Substitutions in a 63-residue minibinder against nascent polypeptide-associated complex protein

The target was the nascent polypeptide-associated complex protein from Candidatus Woesearchaeota.

Target sequence: MIPGMNKRQMEQAMRRLGIKQEELDAEQVVIRTADYDLVIDSPHVAKVNAMGQESYQITGDAVRVEREQPAVTIDADDIATVAAQAGVSEEEARAALEEAKGDLAAAILALQG

Starting binder sequence: SNPSFSSLSRAEIERKLAEALDIKAYLEEMMKKYPGDKEAMRELKRFYNNVALFIRLARKALA

Co-folded model of the target and the binder:
Amino acid sequence: MIPGMNKRQMEQAMRRLGIKQEELDAEQVVIRTADYDLVIDSPHVAKVNAMGQESYQITGDAVRVEREQPAVTIDADDIATVAAQAGVSEEEARAALEEAKGDLAAAILALQG
Amino acid sequence: SNPSFSSLSRAEIERKLAEALDIKAYLEEMMKKYPGDKEAMRELKRFYNNVALFIRLARKALA
């Protein structure tokens, strides 16, 4: 333990360990996944390099933004799939798919409820 | 230009890890002493998080 260490001495100890931190003036952070984006406006972002390994520390409230999908169409194959797996008529399967906005798994789960 | 664990011997990594553990213990003591001072706590947590990251990476490098 290093008793009596002040802020400047602690910063020097961090540098001696090979730790560097840089504050970034970021306006926005977007984390893009296959299915959606996480958008963080007015984030606090610090770039941390620890012994040559870079990482980013992000603080802020993220809003999930769904990736734009092709126009949702409900075709006959989807209706047949839902009807077969849920054990319902194609009319019922179509209605469930419309409620689920084309999501087959959600439609099946809603019919099995 | 930044140093990396791959440029250090095992003994050097172990020495840095020991120093980092000492610093972590010091920061834990300081955070116990000043729990109501929000500004001091923010700075202590910043240092603590950086040292904790270093320790995790150093242990992975030694594994």

All structures and outcomes described here were computational predictions, and none was measured in the laboratory.

The first design introduced Y26I+F54V into the starting binder, the initial baseline. Y26, in helix 1, had rested against target M10, and F54, in helix 2, against target L17, I19 and M51. The predicted consequence for complex formation was negligible. I26 met target M5 instead, V54 retained only target I19, and binder I23 shifted from target M10 to L17. This repacking may have compensated for the smaller side chains. The baseline was kept.

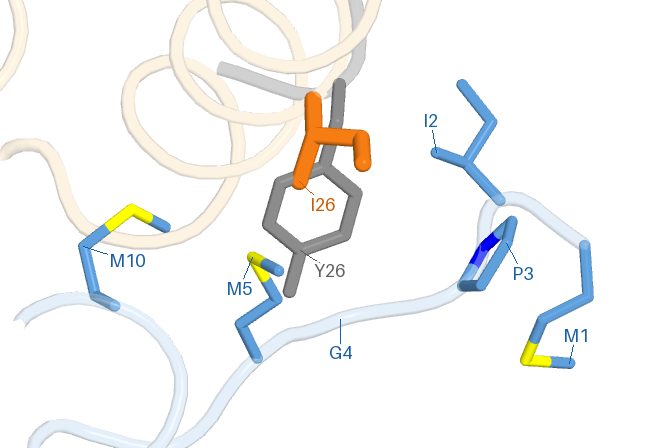
Y26I near target M5 and M10, with the old side chain in gray, the new one in orange and target residues in blue. Dashes in these pictures mark polar contacts in a single prediction; the discussion ignores those that don't recur across predictions.

N2Q+F5W altered the binder's N-terminal loop, where N2 had contacted target K20 and N49, and F5 target M51. The pair left predicted affinity essentially as it was and was not adopted. Q2 hydrogen-bonded to target K20, and W5 spread over target L17, G18, M51 and G52. Binder P3 and L8 lost their contacts, however, so the larger ring may only have traded one loop arrangement for another.

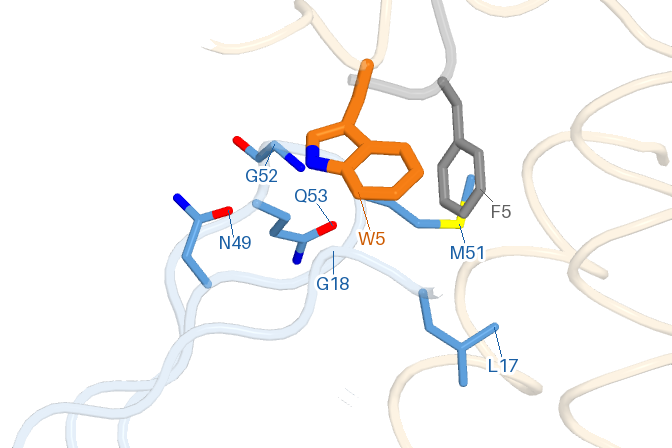
F5W beside target L17, G18, M51 and G52.

N50S+L53F changed helix 2. N50 had touched target I19 and hydrogen-bonded to target Q21, while L53 had lain against target V48. In this variant, the modelled association was stronger than in the baseline. S50 hydrogen-bonded to target Q21 and Q57, and F53 covered target A50, Q53, E54 and S55. A small hydroxyl side chain and a broad ring plausibly suited these partly polar strands, although their contributions were not separated. This design became the baseline.

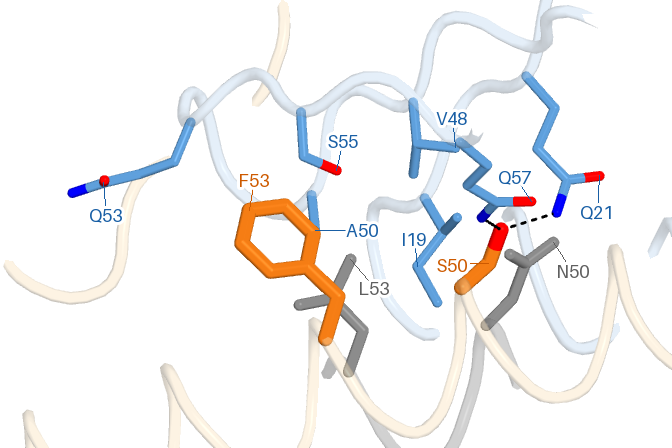
N50S+L53F with target Q21, V48, A50, Q53, S55 and Q57.

In R42K+S50L, the replaced arginine had contacted target H44, and the serine had bonded to target Q21 and Q57. Binding was predicted to be about unchanged, and the baseline stood. K42 had no stable partner, whereas L50 settled among target M14, I19, Q21 and V48. Position 50 apparently bordered both polar and nonpolar surface, allowing hydrophobic packing to stand in for hydrogen bonds.

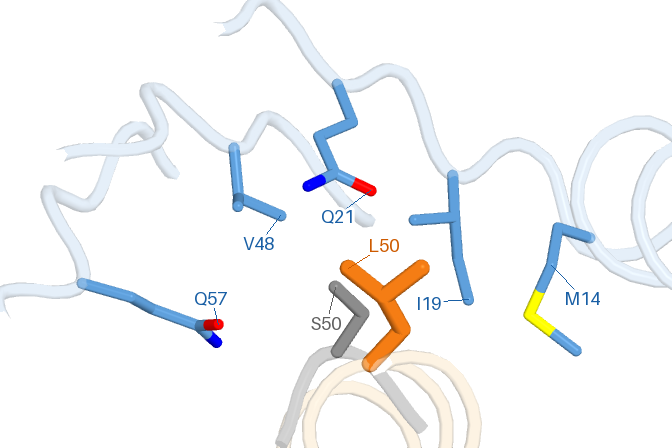
S50L among target M14, I19, Q21, V48 and Q57.

The next design combined S1Q+P3V+F53D. S1 had grazed target K20, P3 had contacted target M51, and F53 had covered the strand surface around target A50. The computed effect on complex formation was a loss, and the design was dropped. Neither Q1 nor D53 held a contact, V3 only brushed target M51, and binder N2 and L57 also lost interactions. Loosening the loop while replacing a ring with a short carboxylate may have removed too much packing at once.

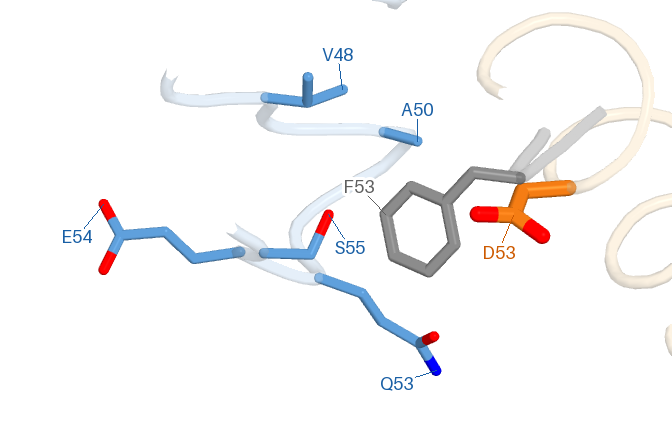
F53D facing target A50, Q53, E54 and S55.

N2M+F53L replaced the asparagine that hydrogen-bonded to target K20 and N49, together with the ring on target A50, Q53, E54 and S55. Expected affinity stayed about level, so neither substitution was kept. M2 made only glancing contact with target N49 and G52, and L53 retained target A50. Neither those hydrogen bonds nor the ring's full reach appeared essential.

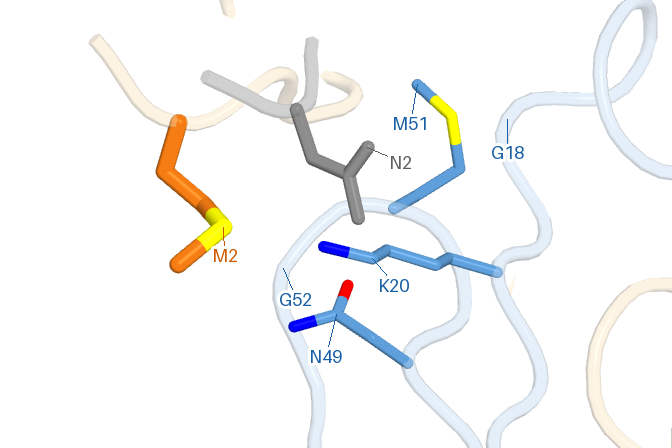
N2M near target K20, N49 and G52.

K16M+N49K+F54R involved both helices. K16 had bonded to the backbone of target R16 and touched target L17, binder N49 had contacted target Q57, and F54 had occupied the patch formed by target L17, I19 and M51. In this variant, the predicted association was far weaker than in the baseline, which was retained. The binder could not be placed reliably, so no new contacts could be assigned. Burying arginine against a hydrophobic patch was a plausible cause, but the other substitutions could also have contributed.

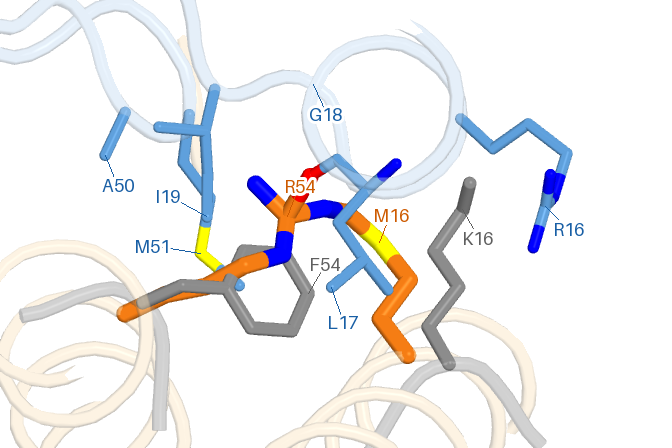
K16M+F54R with target R16, L17, I19 and M51.

Y34F+F53E+F54L exchanged three aromatic residues. Y34, in the loop between the helices, had bonded to the backbone of target P3, F53 had lain over target A50 and its neighbours, and F54 over target L17, I19 and M51. Modelled binding was comparable to the baseline, which stayed in place. F34 and E53 lacked persistent contacts, while L54 kept target L17 and I19. Leucine probably preserved the hydrophobic role of position 54, but the contacts did not explain why losing the ring at 53 was tolerated.

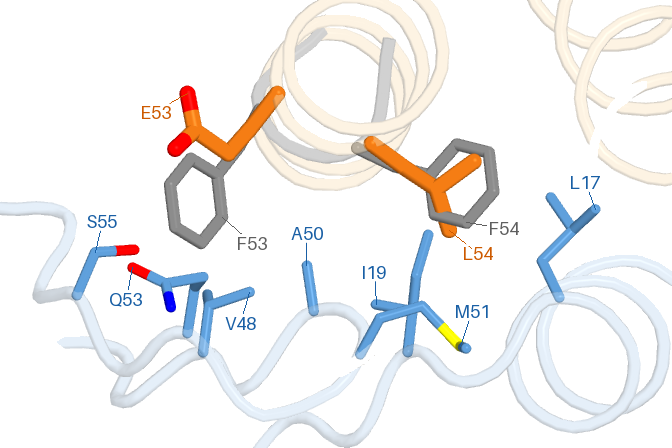
F53E+F54L with target L17, I19, A50, M51 and Q53.

N49L+F53R replaced the binder asparagine next to target Q57 and the ring spanning target A50, Q53, E54 and S55. The predicted result for complex formation was a loss, and the pair was discarded. L49 scarcely reached target Q57, and R53 only skimmed target Q53, E54 and S55. Weakening two neighbouring contacts with the target strands together may have been responsible.

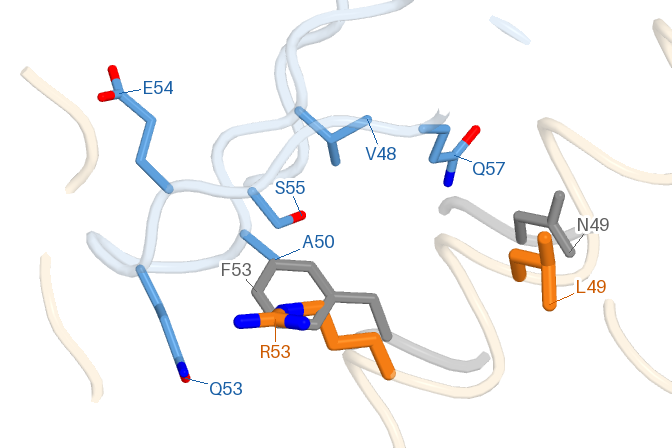
N49L+F53R opposite target A50, Q53, E54, S55 and Q57.

In S4T+I23V, the loop serine had been in marginal contact with target M51, and the helix 1 isoleucine had packed against target M10 and M14. The substitutions left computed affinity much as it was and were not carried forward. T4 remained peripheral, and V23 kept only target M10. A shorter branched hydrophobic residue seemed sufficient there.

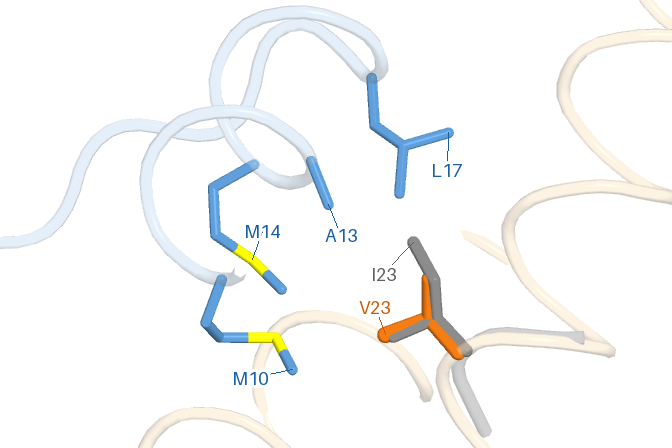
I23V beside target M10, A13, M14 and L17.

N2M+R46K again replaced the partner of target K20 and N49, this time with a change at R46, which had bonded to target Q21, touched target A46 and sat near the like charge of target K7. In this variant, the expected association was about as strong as in the baseline, which was kept. M2 lay against target K20 and N49. K46 gained a salt bridge to target E23 but lost some contact with target Q21 and remained near target K7, changes that may have balanced out.

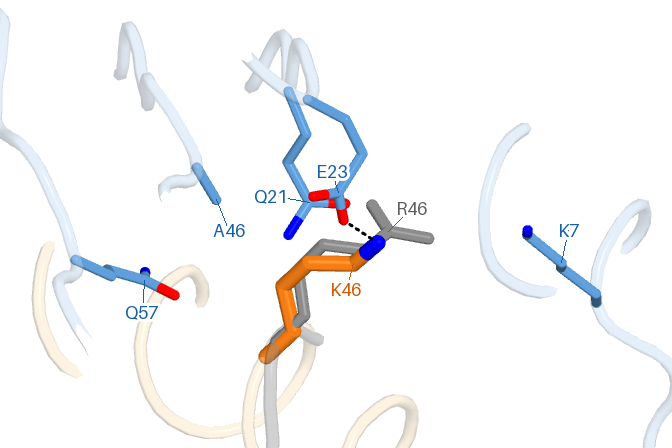
R46K with target K7, Q21, E23 and A46.

N2P+F53L replaced the amide bonded to target K20 and N49 and the ring lying across target A50 and Q53 to S55. Predicted binding was essentially unchanged, and the baseline remained. P2 contacted target N49 and L53 target A50. As with N2M+F53L, modest nonpolar contacts appeared adequate at both positions.

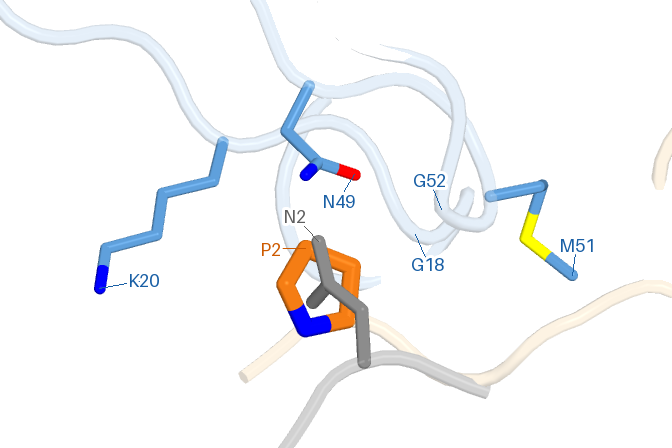
N2P near target K20, N49 and M51.

In Y34F+E39D, the tyrosine had packed against target P3 and bonded to its backbone, and the helix 2 glutamate had just reached target M1. No appreciable difference in complex formation was predicted, and the pair was set aside. Neither new residue held a stable contact, suggesting that these interactions with the target's N-terminus contributed little.

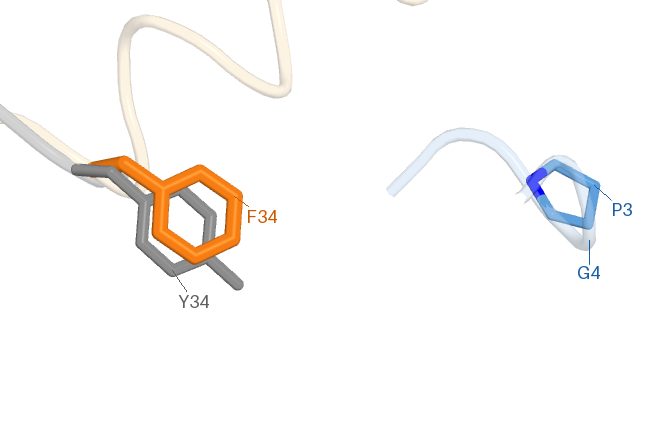
Y34F next to target P3 and G4.

E39V+L57E changed opposite ends of helix 2, where E39 had grazed target M1 and L57 had contacted target A50 and Q53. Modelled affinity remained about the same, as did the choice of baseline. V39 had no steady partner, and E57 kept target Q53. Position 57 may have been exposed enough for a carboxylate to stay solvated, although the contacts did not show why accompanying losses at binder N2 and R42 were tolerated.

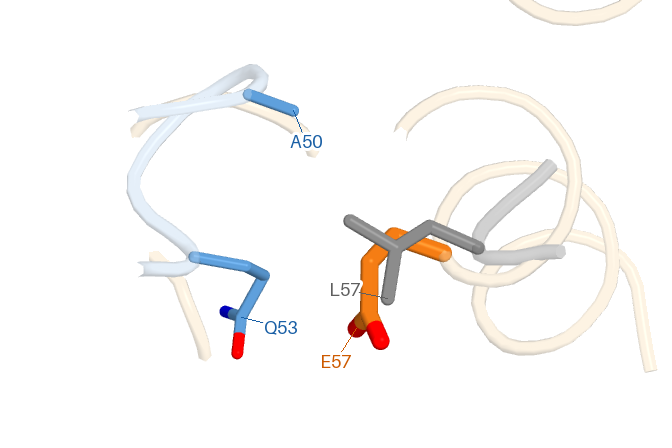
L57E beside target A50 and Q53.

R46Q+F47N altered the middle of helix 2. R46 had contacted target Q21 and A46 while close to target K7, and F47 had packed against target M5, M10, E11 and M14. In this variant, the predicted association was stronger than in the baseline. Q46 kept target A46 and hydrogen-bonded to target E23 and, through its backbone, to target Q57. N47 retained target M10 and M14 and bonded to target Q21. Neutral amides may have suited these polar strand residues while relieving repulsion from target K7. Both substitutions entered the baseline.

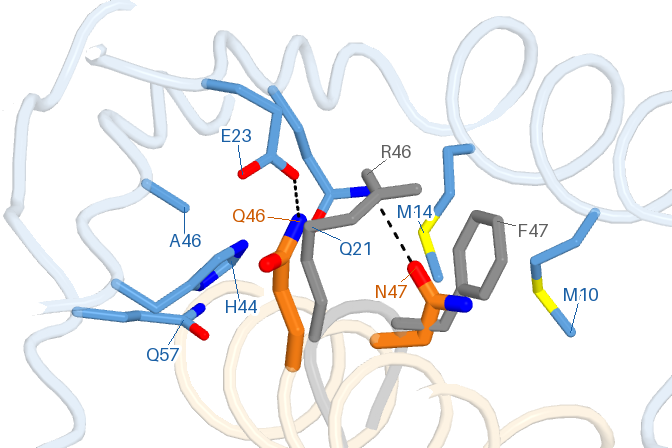
R46Q+F47N with target M10, M14, Q21, E23, A46 and Q57.

N2Q+S4T+A20G followed. N2 had touched target K20 and bonded to target N49, S4 had brushed target M51, and A20, in helix 1, had rested on target L17. Binding was predicted to improve, and this design became the baseline. Q2 hydrogen-bonded to target K20, N49 and the backbone of G18, and binder P3 regained its backbone bond to target G52. T4 and G20 made only slight contact. The longer amide may have anchored the loop better, but N2Q had brought no gain alongside F5W and could not be credited alone.

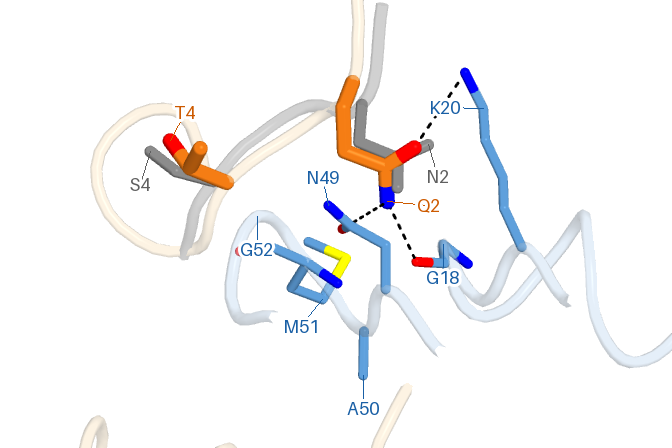
N2Q+S4T with target G18, K20, N49, M51 and G52.

In Y26I+A52V, the tyrosine had bonded to the backbone of target P3 and M5 and packed against target M5 and M10, whereas A52, in helix 2, had no lasting target contact. The computed consequence for complex formation was a gain, and the pair joined the baseline. I26 lay against target G4 and M5, binder M30 gained target G4, and binder E19 added packing against target R16. V52 stayed off the interface. The target's N-terminal loop may have fitted helix 1 more closely, although Y26I had been neutral with F54V and an indirect effect of V52 remained possible.

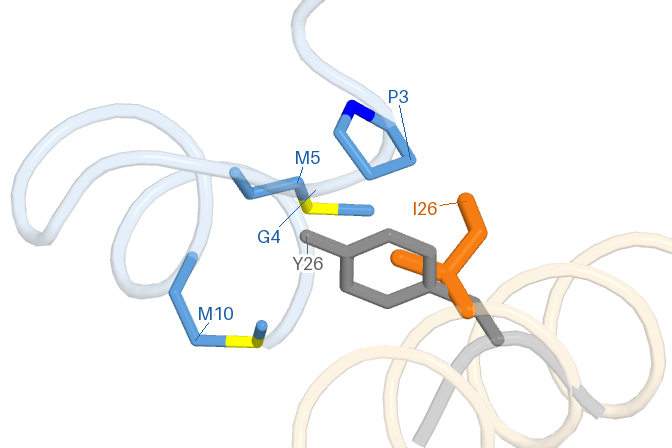
Y26I against target P3, G4, M5 and M10.

I23G+Q46E replaced an isoleucine that by then contacted target A13 and L17, and the glutamine bonded to target E23. The pair greatly weakened predicted affinity and was rejected. G23 made no stable contact, and binder E19 lost its packing and its salt bridge to target R16. E46 bonded to target H44 but brought a negative charge close to target E23. Lost hydrophobic packing, a more flexible helix and charge repulsion were all plausible contributors.

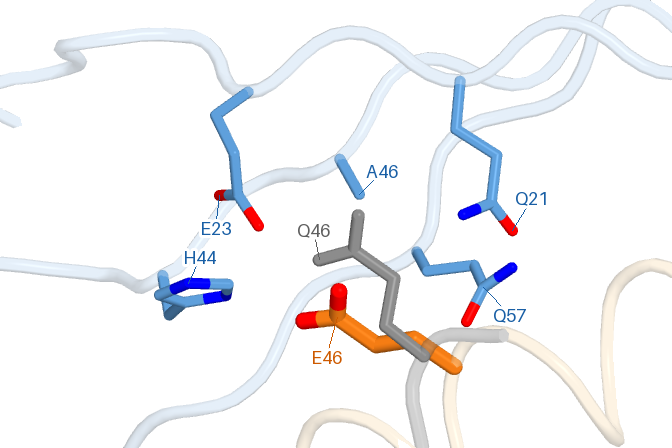
Q46E among target Q21, E23, H44, A46 and Q57.

In M30S+R42T, the helix 1 methionine had covered target G4 and M5, and the helix 2 arginine had packed against and hydrogen-bonded to target H44. The modelled association was weaker than in the baseline, which was retained. S30 contacted target I2 instead, T42 hardly reached target H44, and binder N47 lost target M10. Because R42K had been tolerated without a contact to target H44, the loss of methionine packing was a reasonable suspect, though it was not tested alone.

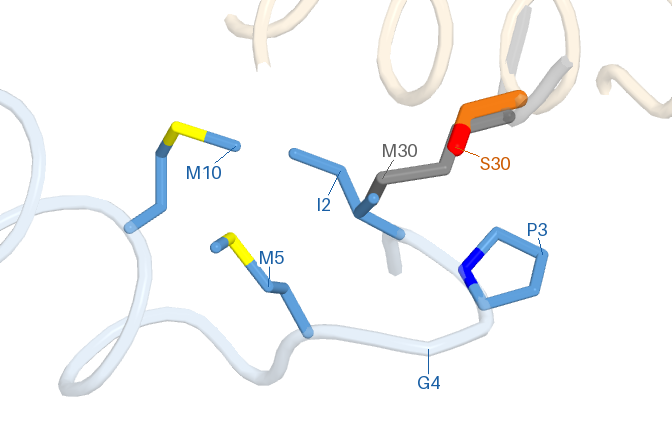
M30S near target I2, G4 and M5.

The best design overall carried N2Q+S4T+A20G+Y26I+R46Q+F47N+N50S+A52V+L53F. It was predicted to bind far better than the starting binder, and its interface was modelled with confidence.

Final binder sequence: SQPTFSSLSRAEIERKLAEGLDIKAILEEMMKKYPGDKEAMRELKQNYNSVVFFIRLARKALA

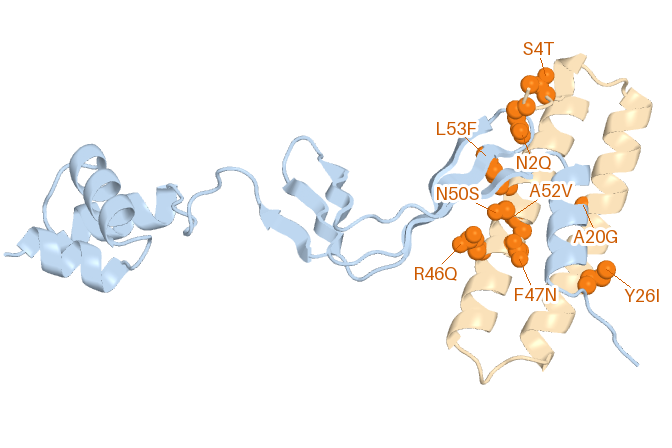
The whole final complex, with the target in pale blue, the binder in pale orange and side chains that differ from the start as orange spheres.

Taken together, the predictions favored hydrophobic cover for the target's methionine-rich surface. Binder I26 and M30 lay on target G4 and M5, L27 on target M10, V51 on target M14, I23 on target A13 and L17, and F54 on target L17, I19 and M51. Smaller hydrophobic residues were tolerated at binder positions 23 and 54. Binder P3 and F5 also contacted target M51, while binder K16 and E19 held target R16 through a backbone hydrogen bond and a salt bridge, respectively.

Along the target's strands, the predictions favored mostly neutral hydrogen-bonding side chains: binder Q46, N47 and S50 facing target Q21, E23 and Q57, and binder Q2 reaching target N49 and the adjacent loop residue G18. Binder R42 engaged target H44, and F53 and L57 covered the surface around target A50. Leucine was an acceptable alternative at binder positions 50 and 53.

The predictions disfavored designs that put arginine at binder position 54, combined glycine at 23 with an acid at 46, or shortened both 30 and 42. Charged residues at 53 gave up packing and appeared only in designs with unchanged or weaker predicted binding. Because every substitution was made alongside others, these preferences were better supported as combinations than as rules for single residues.